# Mutations in a minibinder against a bacterial nitroreductase family deazaflavin-dependent oxidoreductase

Target sequence: MADLGFRILGGVHRRVYRLTGGKLGGRLGSMPVLLLTTIGRKSGRPHTQPLTYTQSGDGYAVIASKGGAPQHPLWYLNLRANPLADVTVGRETRKVRARDAQGEERERLWRALADLYPGYDRYAEKTSRQIPVVVFEPAAR

Starting binder sequence: SKLLKIMLKIIEELEKRLDKKIENVQDEDFDLFEVFKMYLEPLKEKIKKADPDNKKEIKELVDEFKEVKAIIEKAIEKVDE

Modelled complex:
């Protein structure tokens, strides 16, 4: 059953997060990491994955790089279909609304994230698609 | 030191295992393994720069290495199941 498959996979991510003392959803070494939960655009099921992030106002920003692959990551496509999501940092989960950063905002956030992991610049060189920078703003306040 | 060289070799093998997993996993697991790669890079640099005569620094690196190795290996094993 699809629900059982999700529970097993999602449970591994959450367990690793808790066992690391929040490192994957707070900081992993020098890397700040959050857990993003989106609603699958085809399945309707929640999907949770860790992402490196930077602060953006009262919210967060991430890069939708998928290692420089020519396709967008699935979680980005889910957000295009439904921009409401959950973000977990430490032990706190917040409801957020996703949007793409544009222009100067995109450039600033990209640089902040690439300063954390220079590999993002290498990923941009591998693909012709413009890799999105996604901003998560608090939704239910 | 021999211990530092051993740790670097094991990290390089973990990187290869992660690269292979990234090529073969669904999108949901891709980000997990990519985050692990992002963490291993600075750890590897710390080990390369370590003073082989600084026993306190080496102990701290060994402790960090053991924790990270256990986490990554457990995650790789769970995905293989």
């Amino acid at each position: 059953m699809a629900d059982l498959g999700f529970r097993i996979l999602g449970g591994v991510h959450r367990r690793v997060y808790r066992l690391t003392g929040g490192k994957l959803g707070g900081r992993l070494g020098s890397m700040p990491v959050l857990l993003l939960t989106t609603i699958g655009r085809k399945s309707g099921r929640p999907h949770t994955q860790p992402l490196t992030y930077t602060q953006s106002g009262d919210g967060y920003a991430v890069i939708a790089s998928k290692g420089g692959a020519p396709q967008h990551p699935l979680w980005y496509l889910n957000l295009r279909a439904n921009p409401l999501a959950d973000v977990t940092v430490g032990r706190e989960t917040r409801k957020v609304r996703a949007r793409d950063a544009q222009g100067e905002e995109r450039e600033r956030l990209w640089r902040a994230l690439a300063d954390l992991y220079p590999g993002y610049d290498r990923y941009a060189e591998k693909t012709s698609r413009q890799i999105p920078v996604v901003v998560f703003e608090p939704a239910a306040r | 030191s021999k211990l530092l060289k051993i740790m670097l070799k094991i990290i390089e093998e973990l990187e290869k295992r992660l690269d292979k997993k990234i090529e073969n996993v669904q999108d949901e697991d891709f980000d997990l393994f990519e985050v692990f790669k992002m963490y291993l890079e600075p750890l590897k640099e710390k080990i390369k720069k370590a003073d082989p005569d600084n026993k306190k620094e080496i102990k701290e690196l060994v402790d960090e290495f053991k924790e990270v190795k256990a986490i990554i290996e457990k995650a790789i094993e769970k995905v293989d199941e």

All structures and binding effects described here are computed, and none of the binders has been made or tested.

## E28T + M38L

The mutant E28T + M38L scores below the starting design, which remains the running best. In the starting binder, E28 hydrogen-bonds to target H47, and M38, also on helix 2, rests against target Y117 and Y120. Threonine is shorter and uncharged, and leucine is less flexible than methionine. The mutant cannot be placed reliably on the target, so either substitution could be responsible.

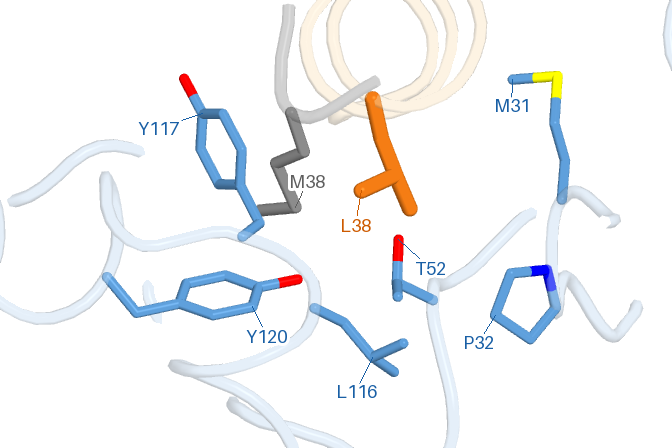
M38L near target Y117 and Y120, with the old side chain in gray, the new one in orange and target residues in blue. These views use one predicted model apiece and draw its polar contacts as dashes; the text goes by what most predictions agree on, which may be fewer bonds.

## V35L + I71V

With V35L + I71V the prediction is essentially level, and the running best is retained. On helix 2, leucine keeps the valine's contact with target P50 and extends to target L28 and V33. On helix 3, shortening I71 removes its contact with target T20. A gain in nonpolar packing at one site may offset a loss at the other.

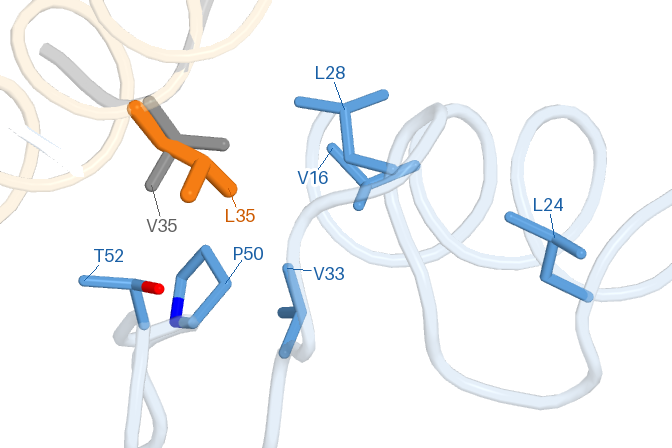
V35L with target L28, V33 and P50.

## E34I + M38Y

The calculation disfavors E34I + M38Y, and neither mutation is kept. Binder E34 lies against target Y123 and hydrogen-bonds to it, a bond that an isoleucine side chain cannot make. Tyrosine adds a rigid ring where M38 met target Y117 and Y120. Lost polarity and crowding are both plausible costs, but the model finds no dependable binding arrangement in which to distinguish them.

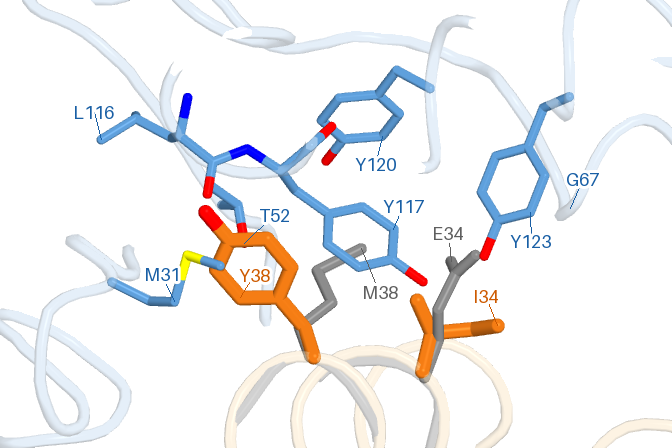
E34I + M38Y laid onto the earlier design's pose, near target Y117, Y120 and Y123.

## M38Q + E64Q

M38Q + E64Q comes out ahead in the prediction and becomes the running best. Glutamine 38, similar in length to methionine, keeps the contact with target Y117, touches target M31 and hydrogen-bonds to target T52 and Y120. Its amide appears well suited to a site lined with hydroxyl groups. On helix 3, E64 had no persistent partner and Q64 only grazes target L28. The contacts point to position 38, although the two mutations are not separated.

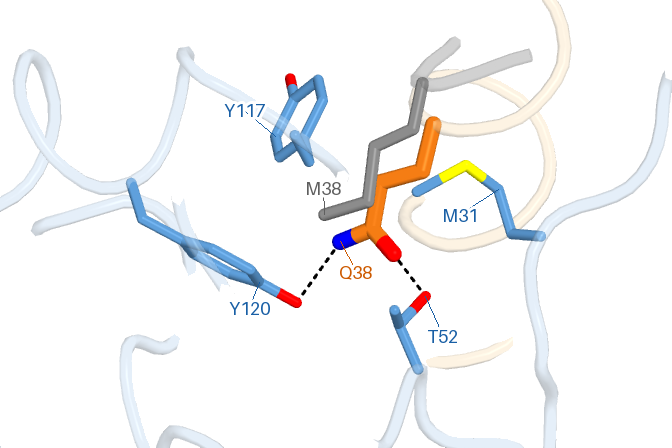
M38Q among target M31, T52, Y117 and Y120.

## F30M

The modelled interaction gets weaker with F30M, which is not carried forward. Both side chains at this helix 2 position lie against target K66, but a flat ring may support the lysine's aliphatic stem better than a flexible methionine does. New contacts from binder Y39 to target L24 and from binder K46 to target L28 do not compensate.

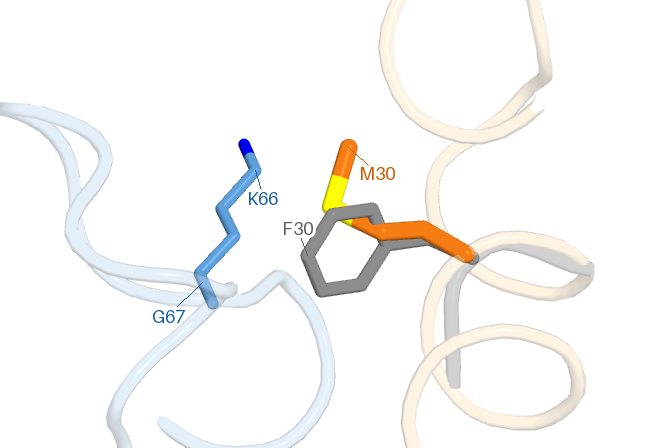
F30M beside target K66 and G67.

## K78F

K78F makes no appreciable difference to the prediction, so the running best stands. The lysine, late in helix 3, only brushes target I8, whereas phenylalanine settles against target R15. Binder F36 also picks up target L28. Why this additional packing brings no benefit is unclear from the contacts.

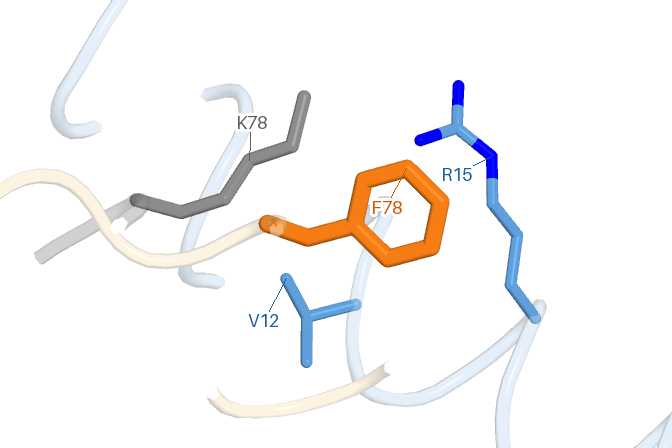
K78F near target V12 and R15.

## P42K

P42K is favored by the calculation and joins the running best. Proline and lysine both touch target M31. Elsewhere, binder D31 gains a hydrogen bond to target W75, while binder D27 and E28 lose theirs to the target L74 backbone and H47. This exchange does not obviously explain the result. Because proline lacks a backbone NH, replacing it may let helix 2 adopt a more regular shape.

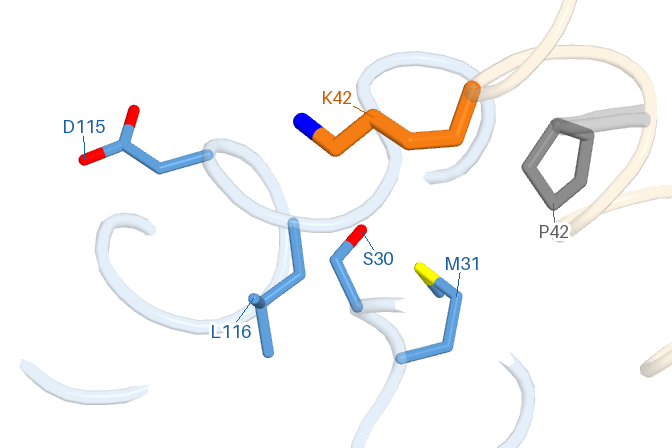
P42K with target S30, M31, D115 and L116.

## F30D + I71N

F30D + I71N scores far below the running best and is discarded. Aspartate replaces the ring's packing on target K66 with a salt bridge, and asparagine 71 touches target L19 where isoleucine touched T20. The binder shifts, its F36 gaining target L19 and its V35 losing target L51. Both mutations make a hydrophobic contact residue polar, which may loosen the fit, but this mutant cannot apportion the cost.

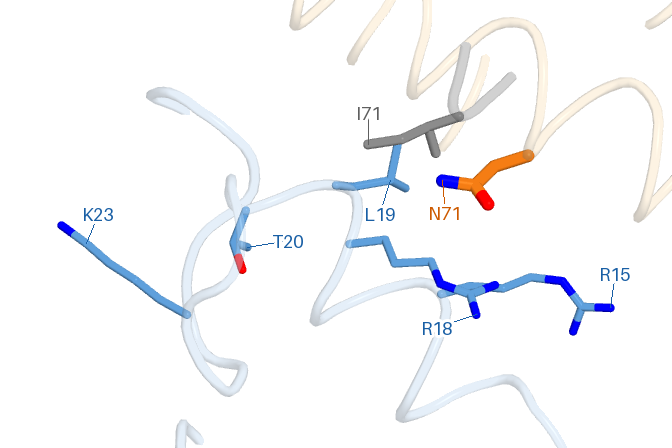
I71N near target L19, T20 and K23.

## D27I + K42M

The modelled interaction gets much weaker with D27I + K42M, and the running best is unchanged. Near the start of helix 2, D27 forms a salt bridge with target K66, which isoleucine scarcely reaches. Methionine 42 preserves the contact with target M31 but gives up the positive charge. Binder D31 loses its hydrogen bond to target W75, while binder K46 gains one to target S30. The loss of either charge could contribute.

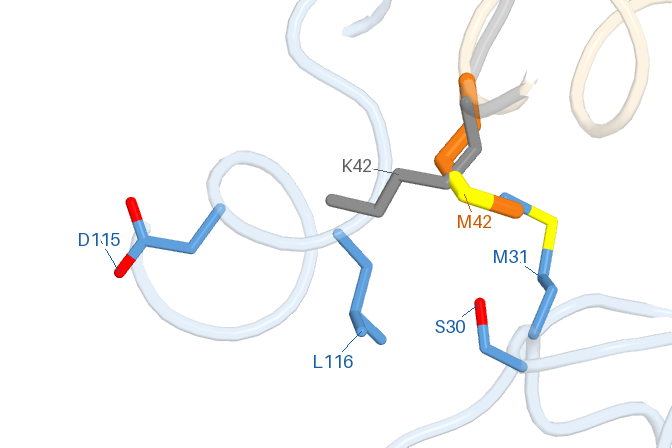
K42M with target S30, M31, D115 and L116.

## E34Y + Q38V

E34Y + Q38V comes out far behind in the prediction and is dropped. In the running best, E34 hydrogen-bonds to target Y123, and Q38 to target T52 and Y120. Valine is too short and nonpolar to imitate the glutamine, and tyrosine is much bulkier than glutamate. No trustworthy complex emerges, consistent with these neighboring polar residues helping to position helix 2.

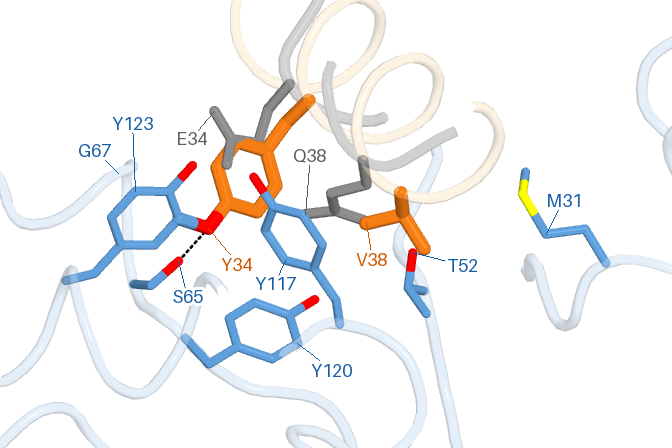
E34Y + Q38V near target T52, Y120 and Y123.

## F36T + E67W

The mutant F36T + E67W scores below the running best and is set aside. Threonine gives up the contact that F36 made with target T20. On helix 3, tryptophan exchanges the salt bridge between E67 and target K23 for packing on target G25 and L28. The binder moves, losing the salt bridge from its D29 to target R15 and the contact from its I71 to target T20. Contacts gained elsewhere, including binder L32 on target L9, apparently do not repay these losses.

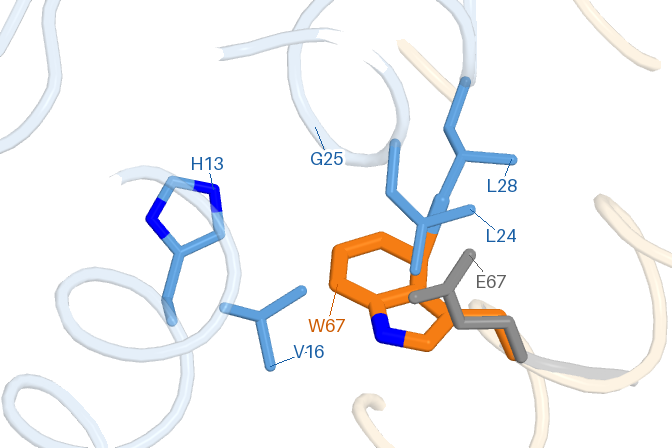
E67W near target L24, G25 and L28, with the old binder laid onto the new pose.

## Y39A + K74I

Y39A + K74I scores far above the running best and takes its place. Binder Y39 spanned target L28, G29 and M31, whereas alanine touches only L28. On helix 3, K74 lightly touched target R18 and L19, and isoleucine instead packs against target T20 and G21. Binder L32 now also reaches target L19 and T20, and binder E28 pairs with target R15, although binder E67 loses its salt bridge to target K23. Removing a large ring while adding a nonpolar contact may let both helices seat better, but neither mutation is assessed alone.

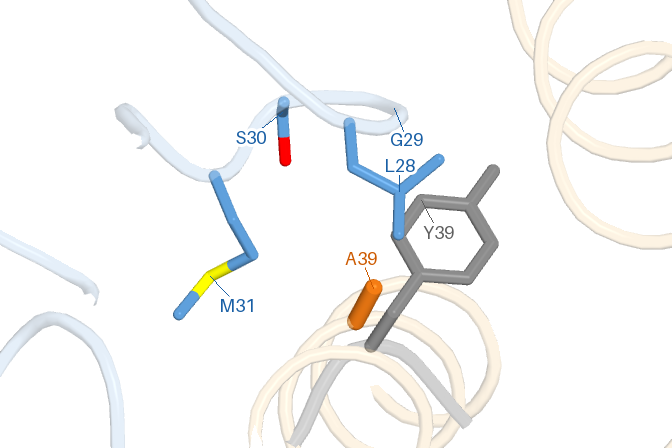
Y39A facing target L28, G29, S30 and M31.

## L32F

L32F is disfavored by the calculation, so the leucine stays. From helix 2, it contacts target L19, T20 and P50. Phenylalanine keeps P50 and adds target Q49, but leaves L19 and T20, and binder I71 loses target L28. The larger ring seems to fit this space less well.

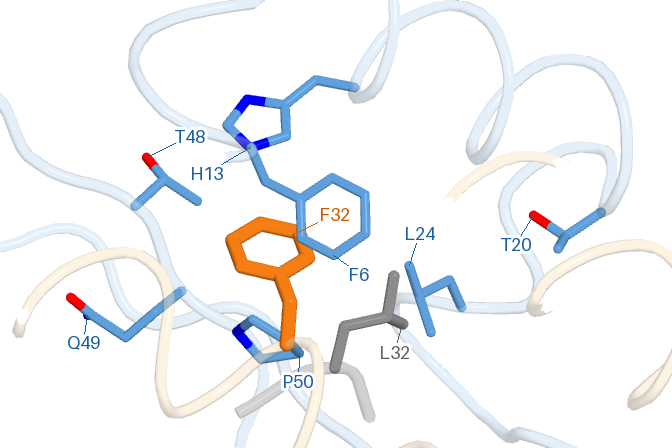
L32F near target T20, Q49 and P50.

## F30D

On its own, F30D makes the modelled interaction much weaker and is not adopted. Aspartate again forms a salt bridge with target K66, and again the binder shifts. Binder E28 and D29 lose their salt bridges to target R15, and binder L32 loses target L19. Together with F30M, this suggests that the ring helps hold the binder in position in a way that neither a charge pair nor a flexible chain reproduces.

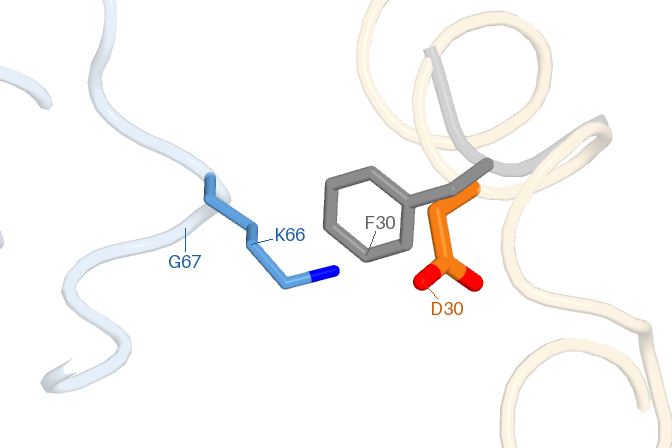
F30D beside target K66 and G67.

## E34L + E81D

E34L + E81D comes out behind in the prediction, leaving the running best in place. Leucine cannot keep the hydrogen bond to target Y123 and only skims that residue and target S65 and G67. At the binder's C terminus, the shorter aspartate loses the salt bridge that E81 made with target R18. Binder L32 and I74 also lose contact with target T20, and I74 with G21. Both mutations remove polar links, so either may matter.

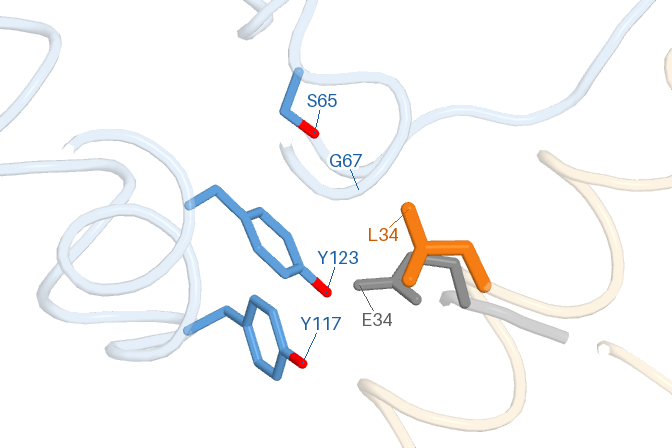
E34L near target S65, G67 and Y123.

## K42H + V79I

K42H + V79I scores about level with the running best, which is kept. By this stage, binder K42 packs on target M31 and L116 and hydrogen-bonds to the backbone of target D115 and L116. Histidine retains the packing and the L116 bond and adds a bond to target S30, so it may serve a similar role. On helix 3, isoleucine 79 touches target L19 just as valine did.

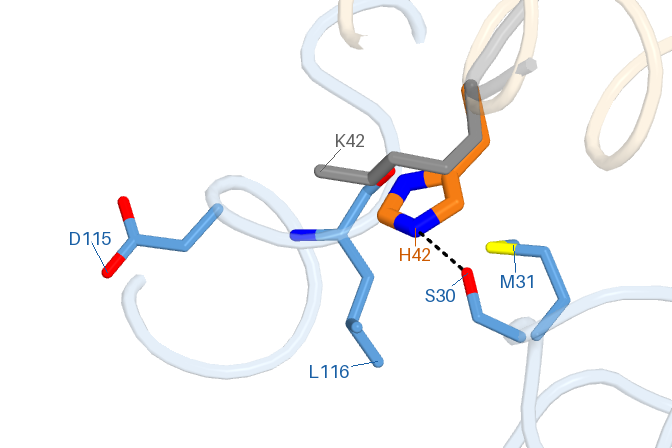
K42H with target S30, M31, D115 and L116.

## A75S + E81Q

The prediction is about the same with A75S + E81Q, and neither mutation is carried forward. Binder A75 touches target L19 and shares a backbone hydrogen bond with it, and binder E81 pairs with target R18. Neither replacement holds a lasting contact. Their loss costs little, suggesting that the end of the binder is peripheral and that E34L is the likelier cause of the decline with E34L + E81D.

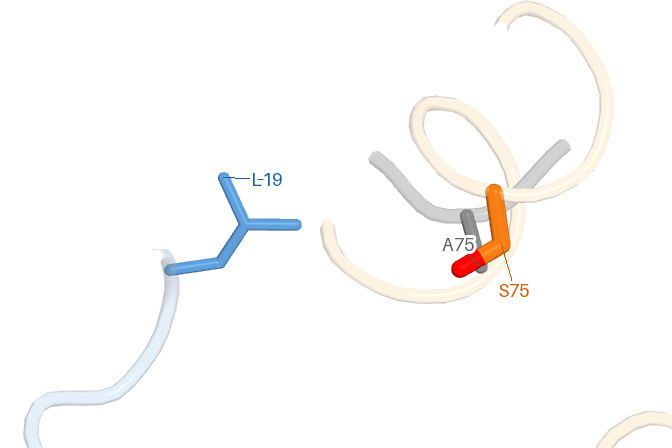
A75S beside target L19.

## The final design and the target's preferences

The best design overall carries M38Q + Y39A + P42K + E64Q + K74I. It scores far above the starting design, and its interface is predicted with confidence.

Final binder sequence: SKLLKIMLKIIEELEKRLDKKIENVQDEDFDLFEVFKQALEKLKEKIKKADPDNKKEIKELVDQFKEVKAIIEIAIEKVDE

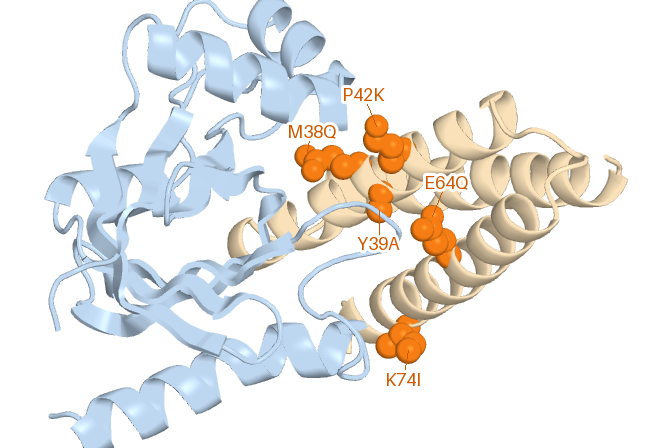
The final complex, with the target in pale blue, the binder in pale orange and side chains that differ from the start as orange spheres.

The predictions favor an interface carried mainly by helix 2. Single mutants give the clearest guidance: phenylalanine at 30 against target K66, leucine at 32 between target L19, T20 and P50, and lysine over proline at 42, where histidine also appears tolerated. Paired mutants suggest glutamate at 34 and glutamine at 38 to hydrogen-bond with target T52, Y120 and Y123, and aspartate at 27 opposite target K66. They also suggest a small residue at 39 beside target L28, with isoleucines at 71 and 74 covering target T20.

The calculation disfavors aspartate or methionine at 30 and phenylalanine at 32, as well as every combination tried that puts a nonpolar or aromatic residue in place of E34 or residue 38. Changes at 75, 78 and 79 matter little in the prediction, and an added contact or salt bridge is not in itself a sign of stronger modelled binding.